# Shaping a minibinder for UPF0235 protein Pan54_28360

The target is the bacterial UPF0235 protein Pan54_28360. Its site combines lysine-rich strands with loops bearing serines and prolines.

Target sequence: MGRLHLKVVPSSSRDQIVGWLGEALKIKVKAPPEKGKANASVIELIATKLNIPRESMSLISGETSPVKVIEIQGVDNPQLKQRVEDALNSI

Starting binder, 68 residues: MSPRKRRIVDAYKELARREGKDPFGYNWKNPEFVRKLIRALRRRGLTVSTEELGEAIDEWRDEEVEAQ

The predicted pose of the binder on its target:
Amino acid sequence: MGRLHLKVVPSSSRDQIVGWLGEALKIKVKAPPEKGKANASVIELIATKLNIPRESMSLISGETSPVKVIEIQGVDNPQLKQRVEDALNSI
Amino acid sequence: MSPRKRRIVDAYKELARREGKDPFGYNWKNPEFVRKLIRALRRRGLTVSTEELGEAIDEWRDEEVEAQ
């Protein structure tokens, strides 16, 4: 089990994993923050870009905050970090 | 952030707050809101495109997240 710490900017021009901001992964999503729309978009973006099943992910902190934590089953923190690095380096 | 972009963001934040919106997350591309914002900026001597609005607001939001 791993945990991914996020800093999320909603209502952006595109969905993007931007890069590391300290210990947190900076994420931009087009979706607005209302009604959990930004949270859903964040999970979908991570699932797609890091090749992680949606059903293995849960938002455990930051439901209404830009500072969020997602818990991921089946992937540990070193593996998460490697997947993020691979995604940031792909063209 | 440039002084010009800061003036744009100040106007944006003022208008969003006046309309009861949180400037940080508000989806500002509502046509009525954009018209009001452009008018408010013109009163301050600024002629601003929608693209420049987006750039300024995005840059400000980046600064806010980095400060947390």

All structures and binding outcomes here come from computation rather than measurement. Each round makes replacements in the binder and compares the variant with the baseline, the best design so far.

## Round 1: I38R

Binder Ile38, in helix 2, has no steady target contact. Is binding gained or reduced with I38R? Neither; it is predicted to be about unchanged. Arginine finds no lasting partner either, and Ile38 stays.

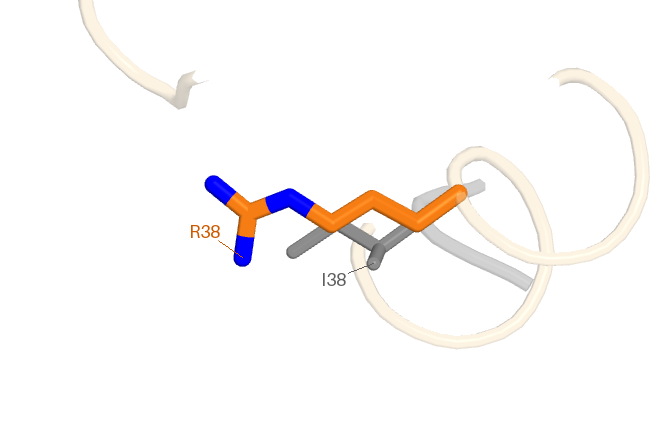
I38R, with the old side chain gray and the new one orange; target residues, blue in close-ups, are too distant to appear here. Each close-up shows one of several predicted models, with close polar atoms joined by dashes; only those that persist from model to model count as bonds in the text.

## Round 2: D62S, V65R, E66L, Q68M

In binder helix 3, Asp62 forms salt bridges with target Lys26 and Lys28, Val65 rests on target Lys7 and Val9, and Glu66 meets target Leu21 and Lys26. The binder's terminal Gln68 only grazes the target.

What happens to binding in this variant? It likely goes down, so the baseline stands. No reliable pose emerges, but removing acids and adding arginine plausibly suits the target's lysines poorly.

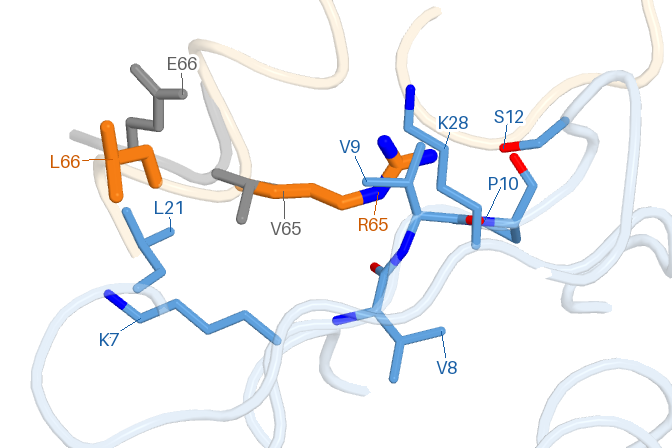
E66L and V65R laid onto the earlier pose, near target Lys7, Val9, Leu21 and Lys28.

## Round 3: K13L, G25A, K29H

In the binder's loop, the Gly25 backbone hydrogen-bonds to target Ser11. Binder Lys13 (helix 1) and Lys29 (loop) lack steady target contacts.

How does this variant fare against the baseline? It is predicted to fare worse and is dropped. Its placement is uncertain, so contacts cannot explain the loss.

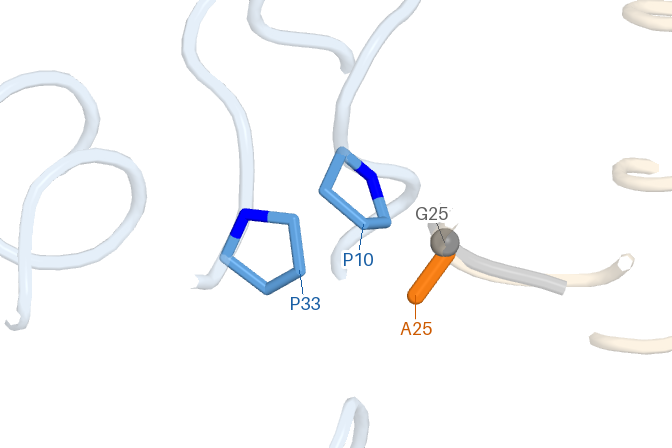
G25A beside target Pro10 and Pro33.

## Round 4: Y26S, D58E, R61P, V65I

Binder Tyr26 (loop) and Asp58 (helix 3) brush target Ser11 and Ser13, respectively. Binder Arg61 and Val65 lie against target Val9, with the arginine also hydrogen-bonding to the Ser11 backbone.

Is this variant predicted to bind more strongly? No, it appears to bind more weakly and is discarded. There is no dependable pose. Proline may disrupt helix 3, though its effect is not isolated.

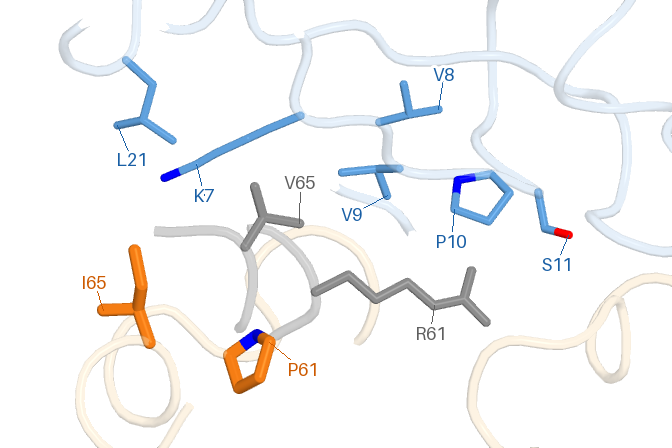
V65I and R61P laid onto the earlier pose, near target Lys7, Val9, Pro10 and Ser11.

## Round 5: G25A, K29H, R61K

Binder Gly25 and Arg61 hydrogen-bond to target Ser11, while binder Lys29 has no steady partner. Would this variant outcompete the baseline? Yes, the prediction suggests it would, and all three replacements carry forward.

Ala25 keeps the Ser11 bond and reaches target Pro33, His29 meets target Lys30, and Lys61 bonds to the backbone of target Pro10 and Ser11. Binder Tyr26 and Trp28 gain bonds to Ser11, and binder Asn27 settles against target Pro32, although binder Phe24 and Val65 lose some packing.

The loop seems better seated. Since G25A and K29H also appear in round 3, the difference lies in adding R61K, omitting K13L, or both.

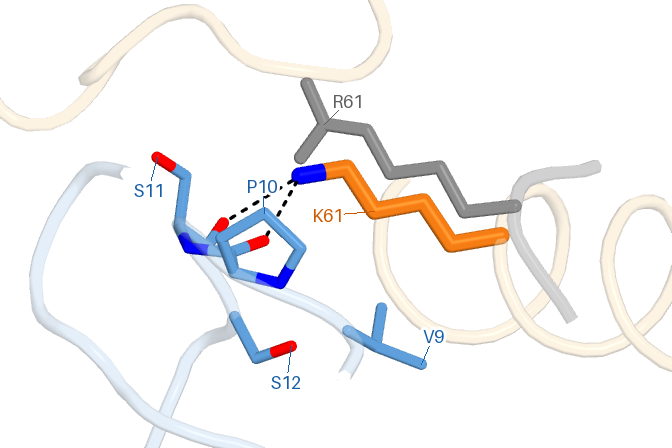
R61K beside target Val9, Pro10, Ser11 and Ser12.

## Round 6: F24A, D58S, K61T, D62H

The binder's loop residue Phe24 now skims target Val9 and Pro10. Its Asp58 hydrogen-bonds to target Ser13, its Lys61 to the target backbone, and its Asp62 pairs with target Lys26 and Lys28.

Does this variant hold onto the target as well as before? No, it is predicted to hold on far less well and is dropped. No trustworthy pose remains, perhaps because several polar anchors change together.

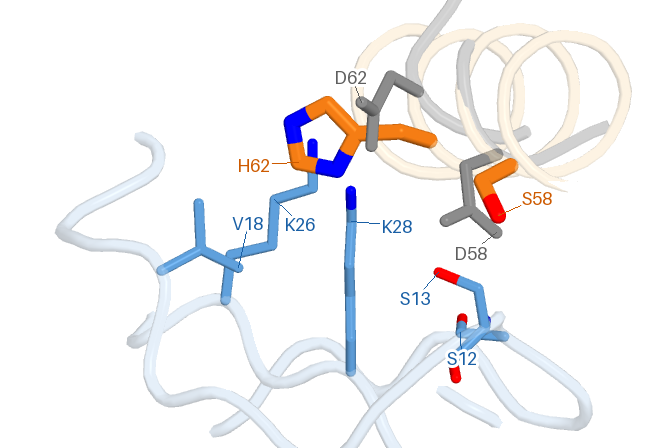
D58S and D62H laid onto the earlier pose, near target Ser12, Ser13, Lys26 and Lys28.

## Round 7: E66D

Binder Glu66 forms a salt bridge with target Lys26. Is binding gained or reduced with E66D? Gained, by prediction, and Asp66 joins the baseline.

The same bridge persists, so the contacts do not explain the gain. A shorter acid might give up less flexibility on pairing.

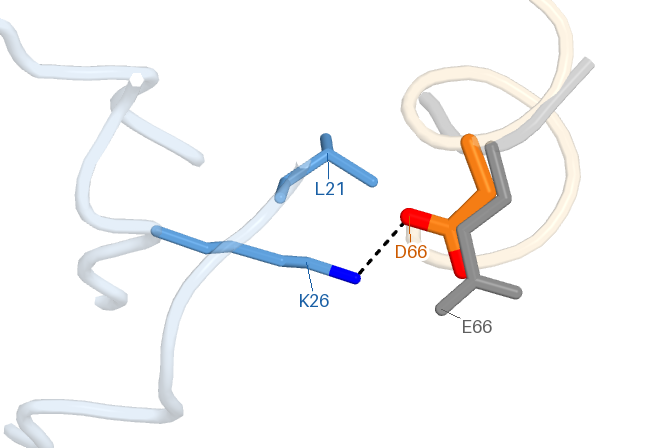
E66D beside target Leu21 and Lys26.

## Round 8: A16V, N30E, V65I

Binder Val65 leans on target Lys7, while binder Ala16 (helix 1) and Asn30 (loop) make no lasting contact. What happens to binding in this variant? It is computed to go up, and all three replacements stay.

Ile65 spans target Lys7, Val9 and Lys26, while Val16 and Glu30 remain unengaged. Isoleucine's extra carbon may fill space between the valine and the lysines' hydrocarbon stems, but V65I is not tested alone.

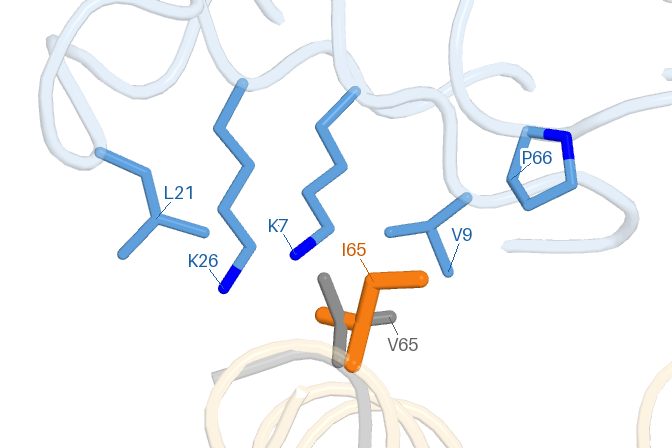
V65I among target Lys7, Val9, Leu21, Lys26 and Pro66.

## Round 9: A11L, E19L, V34Q, E52D

Binder Ala11 and Glu19 (helix 1), Val34 (helix 2) and Glu52 (helix 3) all lack steady target contacts. How does this variant fare against the baseline? It is predicted to fare better and becomes the baseline.

The new residues make no steady contacts either, leaving the gain unexplained. An effect on the binder's own fold is possible.

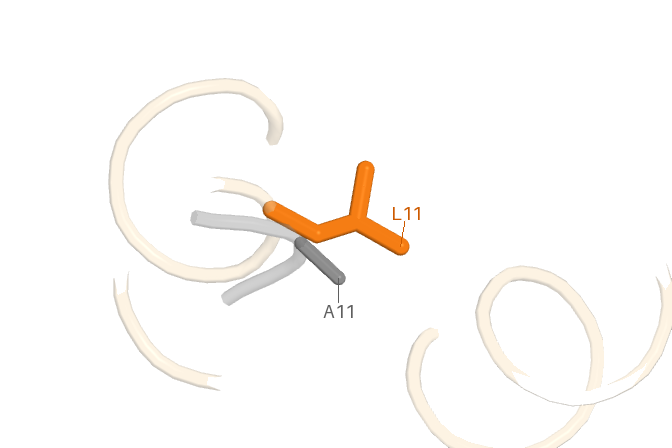
A11L, with no target residue near enough to draw.

## Round 10: D62S

Binder Asp62 pairs with target Lys26 and Lys28. Is the D62S variant predicted to bind more strongly? No, it appears to bind far more weakly, so Asp62 stays.

Serine offers only a hydrogen bond to Lys26, and binder Asn27 loses its packing against target Pro32. This single replacement suggests that the lysines need a negative charge here, for which a small polar group is a poor substitute.

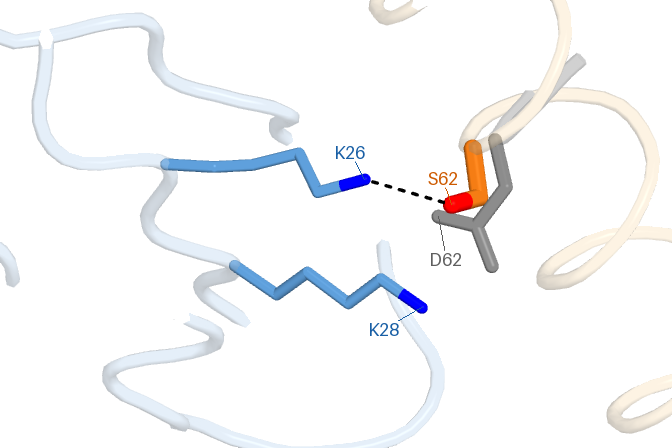
D62S beside target Lys26 and Lys28.

## Round 11: Y26F

Binder Tyr26 hydrogen-bonds through its backbone to target Ser11. Does the Y26F variant hold on as well as before? Yes, about as well in the prediction, and the baseline is unchanged. Phenylalanine keeps the backbone bond, so the hydroxyl seems dispensable.

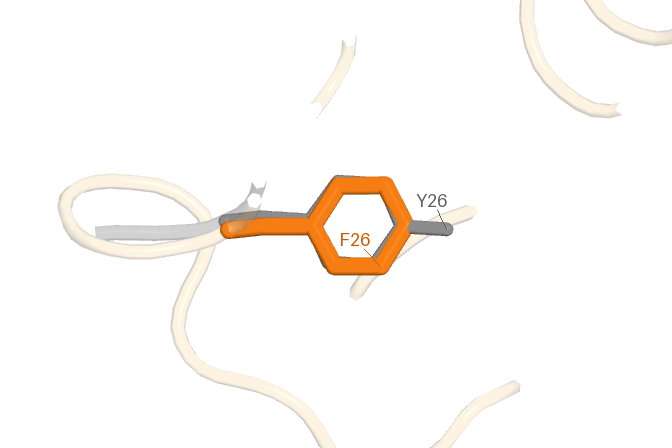
Y26F, with no target residue within drawing range.

## Round 12: A25G, H29M, E32A, K36R

Binder Ala25 contacts target Ser11 and Pro33. Binder His29 bonds to the target's Ser12 backbone and rests against its Ser13 and Lys30. Glu32 and Lys36, in binder helix 2, have no steady target partners.

Would this variant outcompete the baseline? Plausibly not; they are modelled as evenly matched, and the baseline stays.

Gly25 keeps the Ser11 bond but loses Pro33, and Met29 lies against Ser11 and Lys30 without the Ser12 bond. Binder Asn27 leaves target Pro32, while binder Gln68 gains a backbone bond to target Lys7. Gains and losses may cancel.

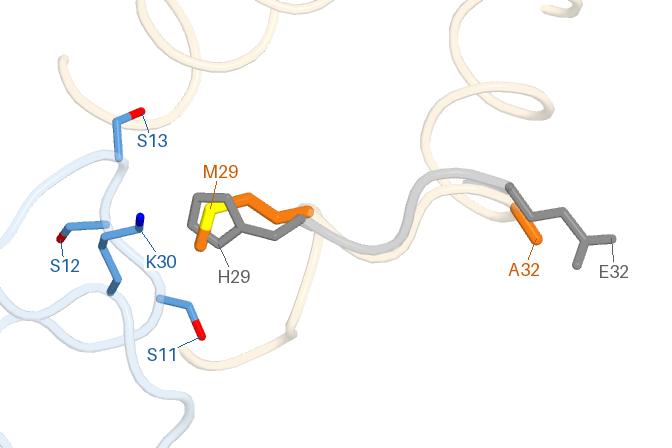
H29M and E32A, with target Ser11, Ser12, Ser13 and Lys30.

## Round 13: Y26F, T47D, E55D

Binder Tyr26 bonds to target Ser11, while binder Thr47 (loop) and Glu55 (helix 3) lack steady contacts. Is binding gained or reduced with these replacements? Neither; predicted binding is similar, and none is kept.

The backbone bond survives, Asp47 stays unengaged and Asp55 merely grazes target Ser13, so the added acidity seems to find little use.

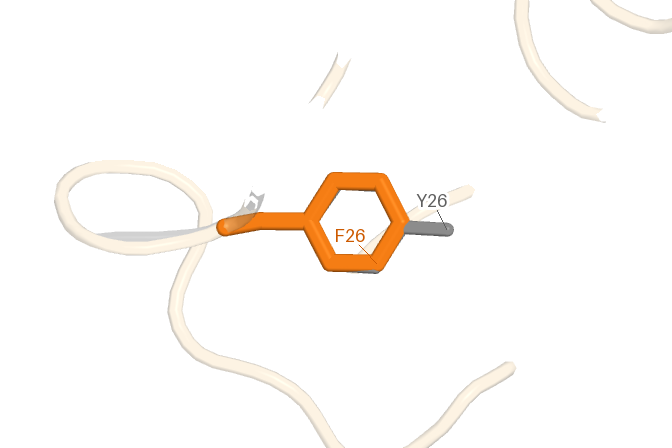
Y26F, with no target residue close enough to show.

## Round 14: A25K, Y26R, G54Y, D58H

Binder Ala25 and Tyr26 bond to target Ser11. In binder helix 3, Gly54 skims target Ser13 and Asp58 hydrogen-bonds to it.

What happens to binding in this variant? It is expected to fall sharply, so the baseline stands. No reliable pose is found. Bulkier side chains may crowd the serine loop, and added positive charge may repel the target's lysines.

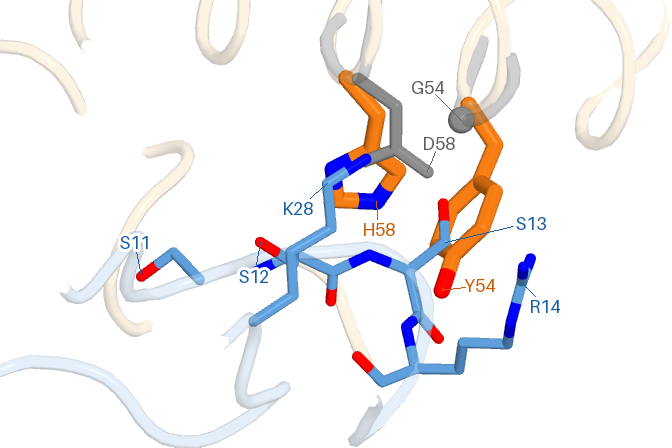
D58H and G54Y laid onto the earlier pose, near target Ser11, Ser12, Ser13, Arg14 and Lys28.

## Round 15: F24I, Y26F, S49T

In the binder's loops, Phe24 rests on target Pro10, Tyr26 bonds to target Ser11, and Ser49 has no steady contact. How does this variant fare against the baseline? It is predicted to fare worse and is set aside.

Ile24 only brushes Pro10 and Ser11, and binder Ile65 loses its packing with target Lys26. With Y26F neutral alone and Thr49 unengaged, F24I is the likeliest cause.

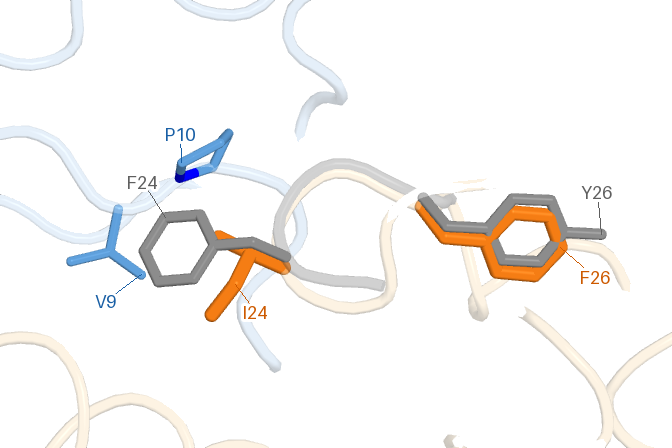
F24I and Y26F, with target Val9 and Pro10.

## Round 16: F24I

Here only binder Phe24, which lies against target Pro10, changes. Is the F24I variant predicted to bind more strongly? No, it appears to bind more weakly, and Phe24 stays.

The packing losses of round 15 recur. A flat aromatic ring probably covers proline better than a shorter, branched side chain does.

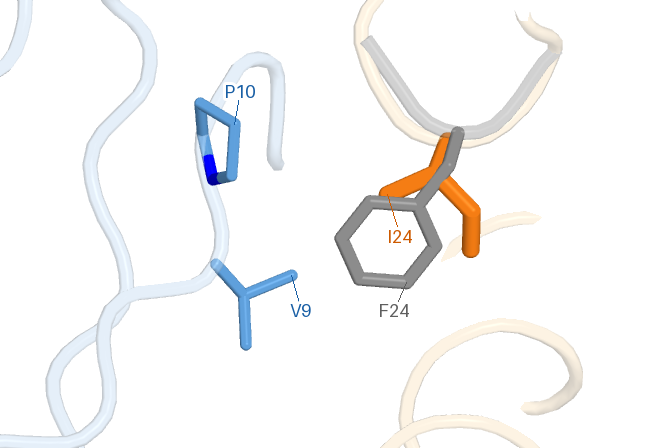
F24I beside target Val9 and Pro10.

## The resulting design

The best design is the round 9 variant, predicted to bind far better than the start, with a confidently modelled interface. It carries A11L, A16V, E19L, G25A, K29H, N30E, V34Q, E52D, R61K, V65I and E66D.

Final sequence: MSPRKRRIVDLYKELVRRLGKDPFAYNWHEPEFQRKLIRALRRRGLTVSTEDLGEAIDEWKDEEIDAQ

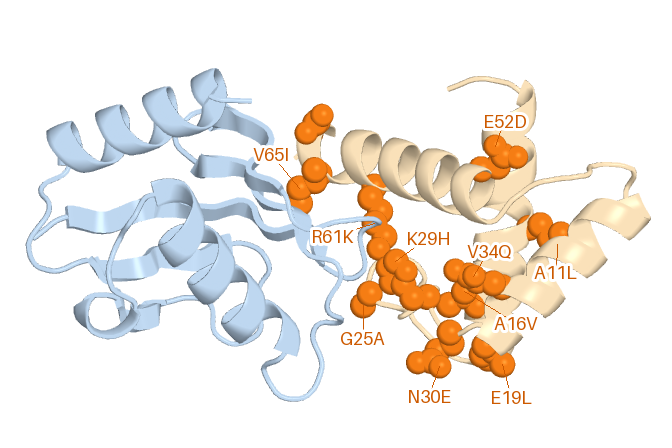
The final complex, with the target pale blue, the binder pale orange and side chains that differ from the start as orange spheres.

## What this target wants

The predictions favor acids facing target Lys26 and Lys28. The clearest case is binder Asp62, and aspartate is preferred to glutamate at position 66. They also favor an aromatic ring at binder position 24, against target Pro10.

The target's serine loop is met by the backbone of binder residues 25 and 26, together with binder Trp28, His29, Asp58 and Lys61, while binder Ile65 covers target Val9 and nearby lysine stems. Support for a short acid at 58, lysine at 61 and a branched hydrophobic residue at 65 comes from modelled contacts and grouped replacements, so it is less certain. Position 26 accepts tyrosine or phenylalanine.

The predictions argue against serine at binder position 62 and isoleucine at 24. More tentatively, they disfavor proline in helix 3, bulky residues crowding target Ser13, and extra positive charge facing this lysine-rich site.